The target is a four helix bundle protein from Flavobacteriaceae.

Target sequence: MDYKKLDAWKHGFELVSLIYDETKSYPSEEIYGLVSQMRRSAVSIVSNIAEGSSRNSFKDYYRFIEIAYGSTVELETQVLISIRLGYLKSDSILEEITQLKKLLNGLKRYLKTKF

Starting nanobody, numbered sequentially along the chain: QVQLVESGGGLVQAGGSLRLSCGASGTDLSIYLTGWYRQASGKQRELVASILINGDTYYADSVKGRFTISRDNAKNTVYLQMNSLKPEDTAVYYCKASIVEGGRLYPYWGQGTQVTVSS

In silico complex, binder last:
């Protein structure tokens, strides 16, 4: 299956750009803290969706989507921390994360019907 | 119960000024991410300006240099000073205040105030 056609991958891909743009304005002391961690978490989401789609079994595919979901929750936590610390200009990234969680949950349900 | 009440909207000639106020009850805005959003007829709501919990400010490109957001903690009020108004600034303006507590986001919206700029 071409992972570039998945709504979860498309939304995750756009989220990477949003995270990179938003973290540009973080304090310099966060370069090796929240900035590095959030960018890594965002990239991990799309990377695991893509890798899962290349696997030979639906069970393996499902396992990678679970990893992508875990990275999404990690990123969500980092965004909540960023809001509380006063680093983000708006809470709109959380709307994008919420949508991505819904798409990943839908994909997980679909894959589970294939075992 | 957190409530936000906007005021200060109205009709103004192009080039004029208005000051919007967002008063809060049931909470202390100094610990919130507070912003002004606007929605023109037939368009999506957009962020205009925000004042971050740390006090830093952000402005959309379309309003930079013309609009100023500020917070008066003693009055528990966030203001939007709008100068050099243009007809394209015509919209309903909404105050939004958001807080993270217990690992959860709590967003609150006011009901909005109309700003109309005539040419």
């Amino acid at each position: 299956m071409d992972y570039k056609k998945l709504d979860a991958w498309k939304h995750g891909f756009e989220l990477v750009s949003l995270i990179y743009d938003e973290t540009k304005s973080y304090p310099s002391e966060e370069i090796y803290g929240l900035v590095s961690q959030m960018r890594r978490s965002a990239v991990s989401i799309v990377s695991n969706i893509a890798e899962g789609s290349s696997r030979n079994s639906f069970k393996d595919y499902y396992r990678f989507i679970e990893i992508a979901y875990g990275s999404t929750v990690e990123l969500e936590t980092q965004v909540l921390i960023s809001i509380r610390l006063g680093y983000l200009k708006s809470d709109s990234i959380l709307e994008e994360i919420t949508q991505l969680k819904k798409l990943l949950n839908g994909l997980k349900r679909y894959l589970k019907t294939k075992f | 119960q957190v409530q936000l009440v906007e005021s200060g909207g109205g009709l103004v000639q192009a080039g004029g000024s208005l000051r919007l106020s967002c008063g809060a009850s049931g909470t202390d805005l100094s610990i919130y991410l507070t912003g002004w959003y606007r929605q023109a007829s037939g368009k999506q709501r957009e962020l205009v300006a925000s004042i971050l919990i740390n006090g830093d400010t952000y402005y959309a490109d379309s309003v930079k240099g013309r609009f100023t957001i500020s917070r008066d903690n003693a009055k528990n009020t966030v203001y939007l000073q709008m100068n050099s108004l243009k007809p394209e600034d015509t919209a309903v303006y909404y105050c939004k205040a958001s807080i993270v507590e217990g690992g959860r986001l709590y967003p609150y919206w006011g009901q909005g105030t109309q700003v109309t700029v005539s040419s």

All structures and effects described here were predicted by a model and remain untested by experiment.

## Mutant 1: positions 50 and 98

Together, p.Ser50Gln in CDR2 and p.Ser98Asp in CDR3 were predicted to diminish binding sharply, leaving no reliable pose. Ser50 had hydrogen-bonded to the backbone of target Lys89, and Ser98 to target Asp91. Glutamine may have been too long, and aspartate may have repelled Asp91, but their effects could not be separated.

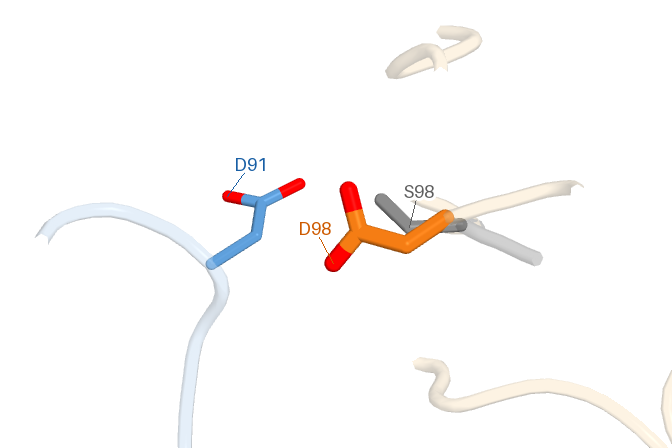
Close-up of p.Ser98Asp near Asp91, overlaid on the earlier pose, with the old side chain gray, the new one orange and target residues blue. These views use one predicted model apiece and draw its polar contacts as dashes; the text counts only contacts that most of the models share.

## Mutant 2: position 52

The CDR2 mutant p.Leu52Tyr was predicted to bind far worse. Leu52 had rested against the target's loop from Gly86 to Lys89, whereas the mutant could not be placed confidently. A large aromatic ring probably did not fit so close to the loop.

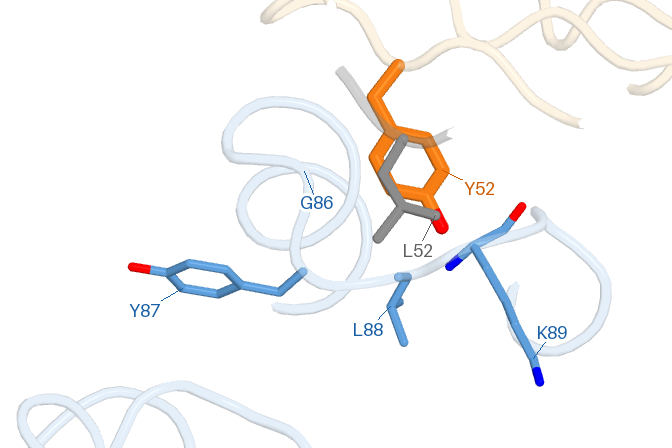
The p.Leu52Tyr mutation beside target residues Gly86 to Lys89.

## Mutant 3: positions 52 and 96

With p.Leu52Phe and p.Lys96Tyr, the modelled interface deteriorated severely, and no dependable pose emerged. Phenylalanine again brought a ring to the target loop, while tyrosine removed the charge that CDR3's Lys96 had used in a salt bridge with target Asp91. Either could have been responsible.

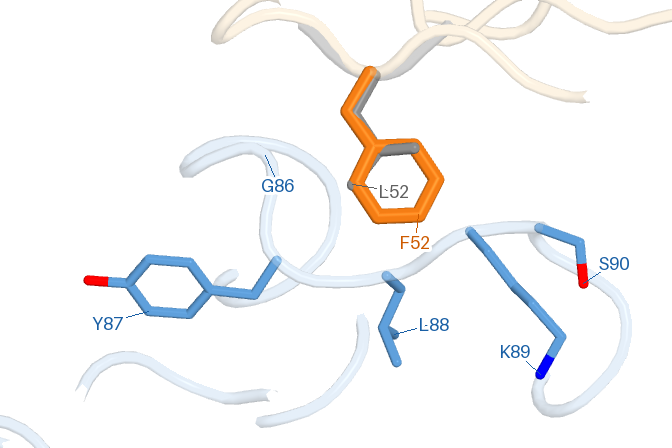
The p.Leu52Phe mutation near target Gly86 to Ser90, overlaid on the earlier pose.

## Mutant 4: positions 53 and 58

The CDR2 pair p.Ile53Asp and p.Tyr58Gln was expected to hurt greatly. Ile53 had lain against target Arg84 and Tyr58 against target Lys89, but the mutant's placement was uncertain. Arginine and lysine have long hydrocarbon stems, which these smaller or more polar replacements may have covered poorly.

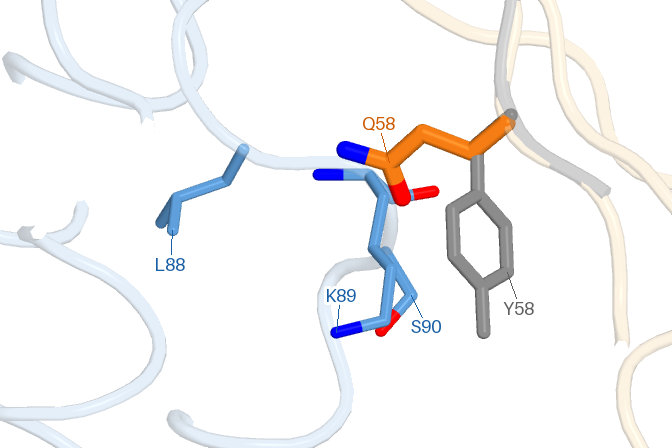
The p.Tyr58Gln mutation near target Leu88, Lys89 and Ser90, overlaid on the earlier pose.

## Mutant 5: position 33

In CDR1, p.Leu33Pro was predicted to diminish binding drastically. Leu33 had touched target Lys89 and Ser90, and no credible complex remained with proline. Proline has less reach and no backbone NH, so it may have disturbed both packing and the nanobody's local structure.

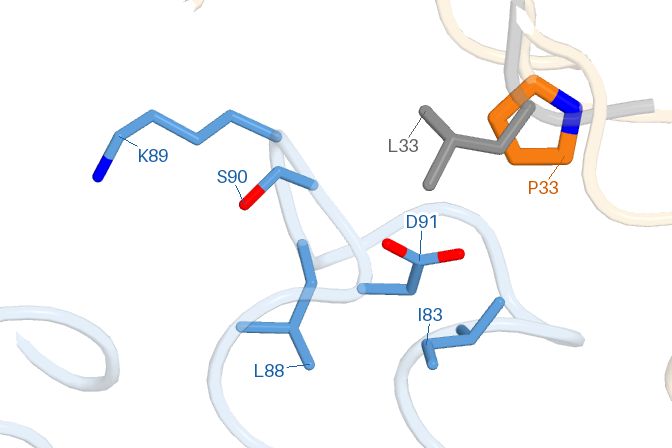
The p.Leu33Pro mutation near target Ile83 and Leu88 to Asp91, overlaid on the earlier pose.

## Mutant 6: position 105

The CDR3 mutant p.Leu105Trp was predicted to bind worse. Leu105 had nestled against target Asp91 and Leu94, while the tryptophan version had no trustworthy pose. The indole ring was perhaps too broad for that space.

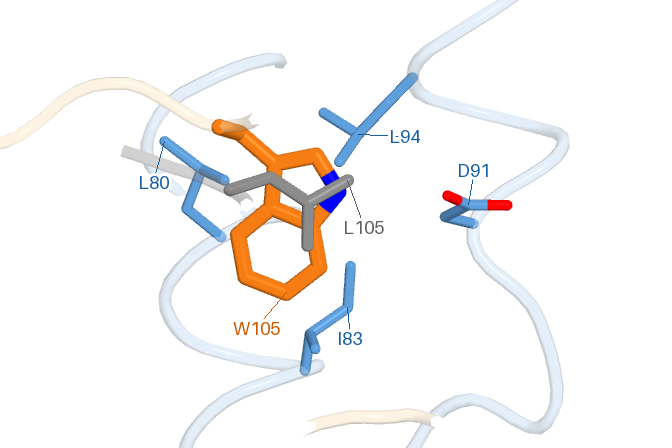
The p.Leu105Trp mutation among target Leu80, Ile83, Asp91 and Leu94.

## Mutant 7: position 58

The mutation p.Tyr58Trp was predicted to boost binding. Like tyrosine, tryptophan lay against target Lys89, and the binder's Ser50 now also packed against that lysine. A wider aromatic face plausibly suited the lysine's stem and positive charge. This became the best design so far, and Trp58 was carried forward.

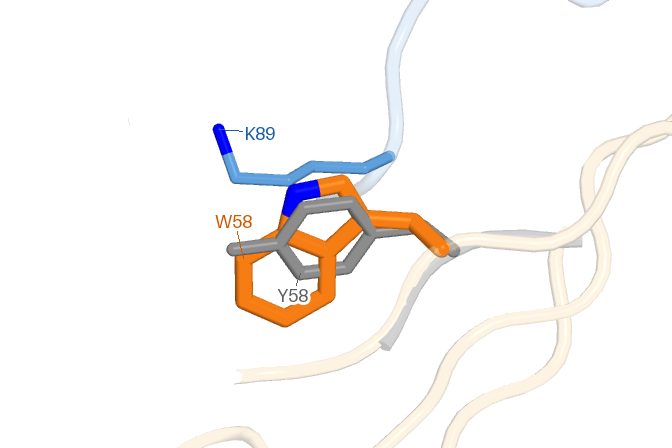
The p.Tyr58Trp mutation beside target Lys89.

## Mutant 8: positions 50 and 96

Combining p.Ser50Asp with p.Lys96Asn was expected to hurt badly, and the model found no convincing pose. Aspartate cannot normally donate a hydrogen bond, as Ser50 may have done to the backbone of target Lys89. Neutral asparagine could not replace Lys96's salt bridge to target Asp91. The share of each remained unknown.

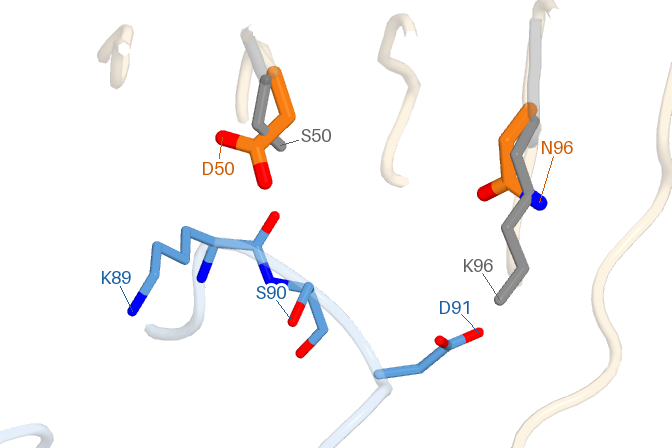
The p.Ser50Asp and p.Lys96Asn mutations near target Lys89, Ser90 and Asp91, overlaid on the earlier pose.

## Mutant 9: position 52

With p.Leu52Ile, the modelled interface deteriorated steeply. Leucine's fit along target Gly86 to Lys89 gave way to an uncertain pose. Isoleucine is the same size but branches closer to the backbone, suggesting that shape mattered here beyond hydrophobicity alone.

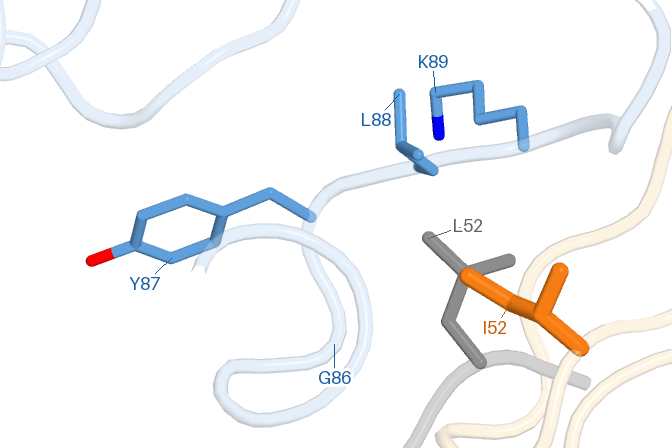
The p.Leu52Ile mutation beside target Gly86 to Lys89.

## Mutant 10: positions 58 and 103

A mutant carrying p.Trp58Tyr and, in CDR3, p.Gly103Tyr was predicted to bind worse. Tyr58 still met target Lys89, but Ser50's packing there disappeared. Gly103 had grazed target Leu80, and Tyr103 only brushed Leu80 and Arg84. The binder's Lys96 gained a salt bridge to target Glu95. Given mutant 7, losing tryptophan probably contributed to the decline.

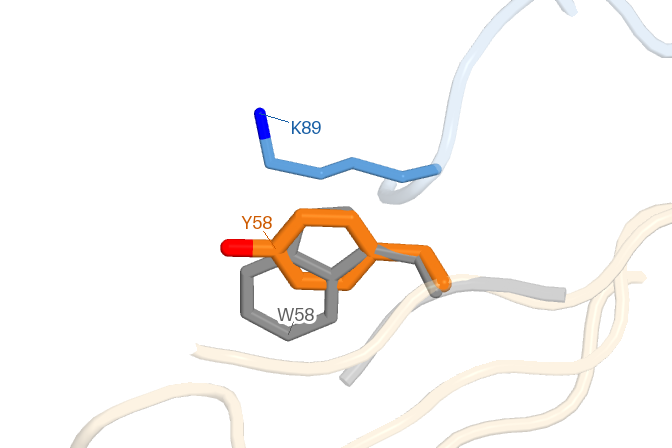
The p.Trp58Tyr mutation beside target Lys89.

## Mutant 11: position 103

On its own, p.Gly103Arg was predicted to diminish binding greatly, with no reliable pose. Glycine's faint contact with target Leu80 did not explain so large an effect. Because tyrosine here had still allowed a pose, the added charge may have mattered more than bulk.

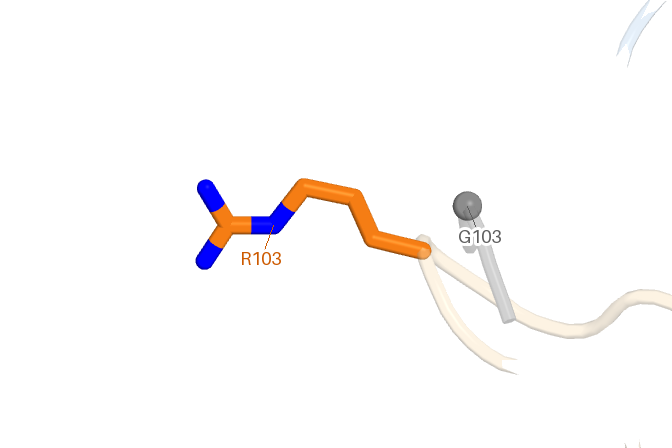
The p.Gly103Arg mutation, with no target residue near enough to be drawn.

## Mutant 12: positions 31 and 52

With p.Ile31Asp in CDR1 and p.Leu52Pro, the modelled interface improved. Neither residue at 31 made a lasting target contact, and Pro52 touched only Gly86 of the target loop that leucine had spanned. The contacts therefore did not explain the gain. Compact proline may have stiffened CDR2, or aspartate may have suited an exposed position, but neither was tested alone. Both joined Trp58 in the best design so far.

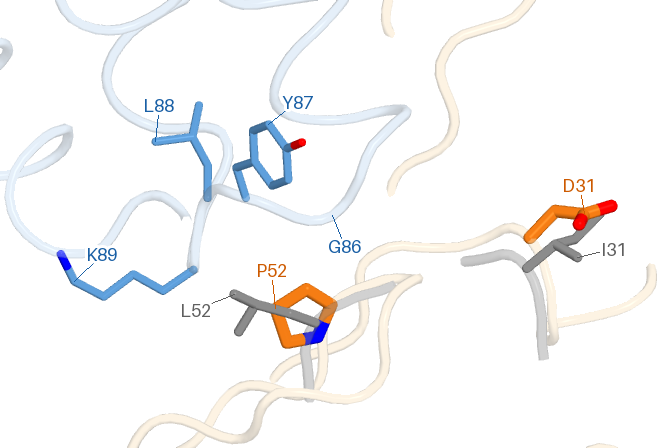
The p.Leu52Pro and p.Ile31Asp mutations, with target Gly86 to Lys89.

## Mutant 13: position 33

The p.Leu33Phe mutant was predicted to bind much worse. Phenylalanine kept leucine's contacts with target Lys89 and Ser90 and also reached Asp91. Binder Asn54 gained a hydrogen bond to the backbone of target Arg84, and Lys96 a salt bridge to Glu95. However, the binder's framework Leu47 and Ser50 stopped packing against Lys89, and Pro52 left Gly86. The ring seemed to have nudged its neighbors off the target loop.

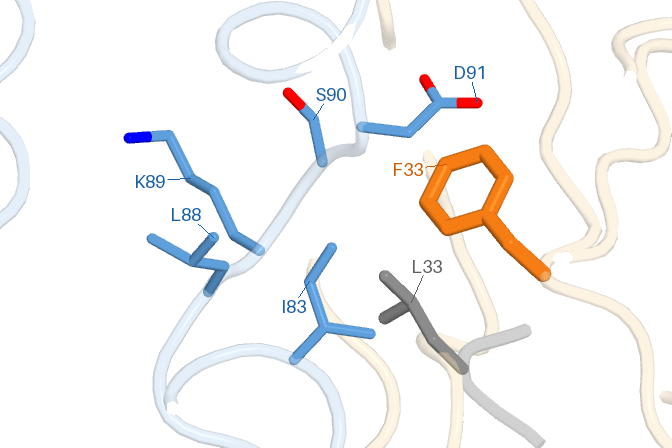
The p.Leu33Phe mutation near target Ile83 and Leu88 to Asp91.

## Mutant 14: position 33

The mutation p.Leu33Val was expected to hurt. The shorter valine retained target Lys89 but lost Ser90, although binder Lys96 again paired with target Glu95. Alongside proline and phenylalanine, this suggested that leucine had the length and shape this spot needed.

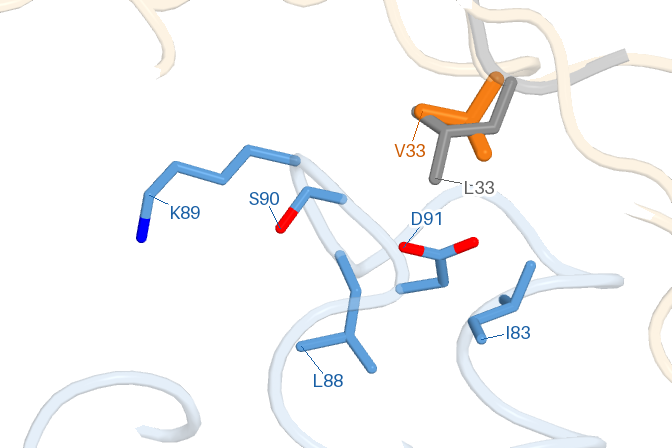
The p.Leu33Val mutation near target Ile83 and Leu88 to Asp91.

## Mutant 15: position 100

The modelled interface deteriorated with p.Val100Ile in CDR3. Valine had sat against target Leu80 and Ile83, and isoleucine added Arg84. Elsewhere, binder Leu33 and Ser50 lost their packing against target Lys89, and Asn54 lost its hydrogen bond to the backbone of target Gly86. One extra methylene may have shifted the whole nanobody.

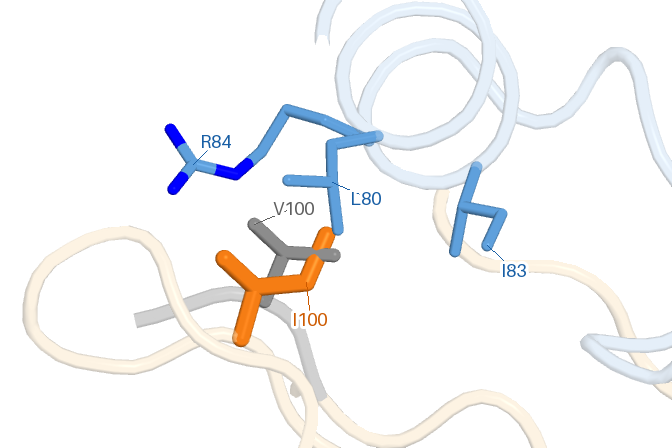
The p.Val100Ile mutation beside target Leu80, Ile83 and Arg84.

## Mutant 16: position 96

The p.Lys96Met mutation was predicted to diminish binding severely. Methionine, similar in shape to lysine but uncharged, only skimmed target Asp91 where there had been a salt bridge. Binder Pro52 gained contact with target Leu88, while Ser50 lost its packing against Lys89. This single change pointed to the positive charge as important, consistent with the earlier tyrosine and asparagine mutants.

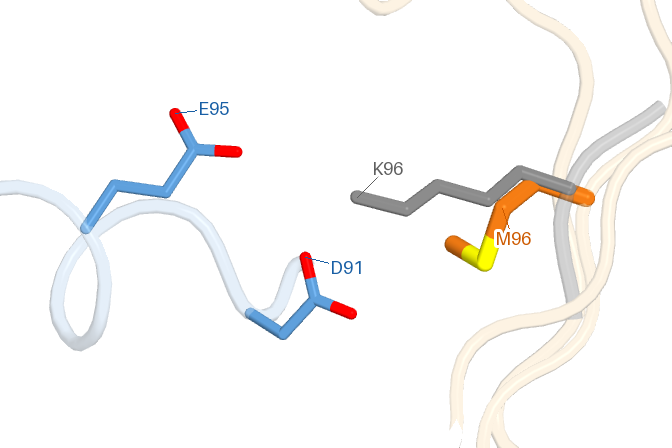
The p.Lys96Met mutation near target Asp91 and Glu95.

## Mutant 17: positions 54 and 58

Together, p.Asn54His and p.Trp58Tyr in CDR2 were predicted to bind worse. Asn54 had packed against target Gly86 and hydrogen-bonded to its backbone, whereas histidine made only glancing contact with Leu85 and Gly86. Tyr58 stayed on target Lys89, but Ser50's packing there vanished again. Both mutations could have contributed.

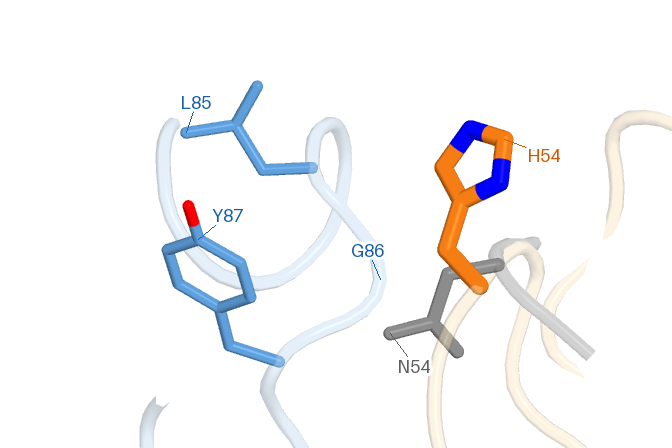
The p.Asn54His mutation near target Leu85, Gly86 and Tyr87.

## Mutant 18: position 98

The mutation p.Ser98Asn was expected to hurt considerably. Serine had hydrogen-bonded to target Asp91, but asparagine yielded no dependable pose. As asparagine can also donate hydrogen bonds, its extra size or different geometry was the likelier problem, and may also have affected aspartate in mutant 1.

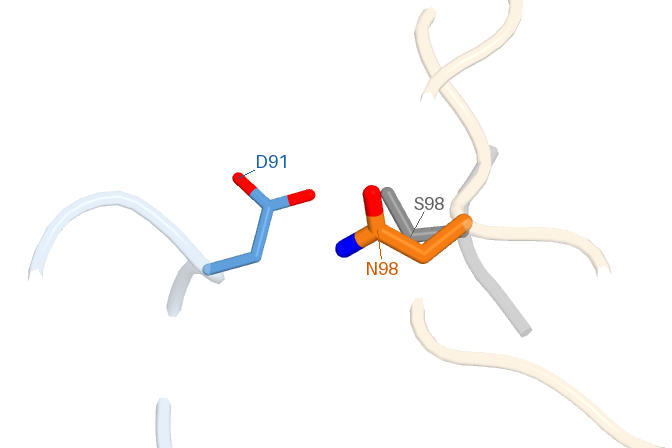
The p.Ser98Asn mutation near target Asp91, overlaid on the earlier pose.

## The final design

Mutant 12, carrying p.Ile31Asp, p.Leu52Pro and p.Tyr58Trp, was the best overall. It was predicted to bind far better than the starting nanobody, with moderate confidence in the modelled interface.

Final sequence: QVQLVESGGGLVQAGGSLRLSCGASGTDLSDYLTGWYRQASGKQRELVASIPINGDTWYADSVKGRFTISRDNAKNTVYLQMNSLKPEDTAVYYCKASIVEGGRLYPYWGQGTQVTVSS

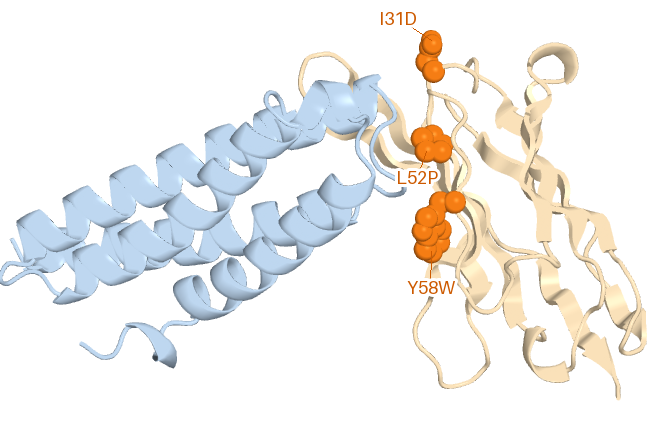
The whole final complex, with the target pale blue, the binder pale orange and side chains that differ from the start as orange spheres.

## What the target wants

The predictions favored a close fit around the target's loop from Gly86 to Asp91. Target Lys89 was surrounded by the binder's Leu33, Leu47, Ser50 and Trp58, with leucine preferred at 33 and a broad aromatic ring at 58. Small polar Ser50 and Asn54 supplied hydrogen bonds to the loop's backbone. Target Asp91 was best served by a positive charge at binder position 96 and a small hydroxyl at 98.

On the adjoining helices, the model favored modest aliphatic side chains: binder Val100 against target Leu80 and Ile83, Leu105 against Ile83 and Leu94, and Ile53 against Arg84. Pro52 and Asp31 were favored as a pair.

The predictions argued against aromatic rings or isoleucine at binder position 52, shorter or bulkier residues at 33, larger ones at 98, 100 and 105, arginine at 103, and removing the charge at 96. New contacts generally did not compensate for a looser hold on target Lys89 or Asp91.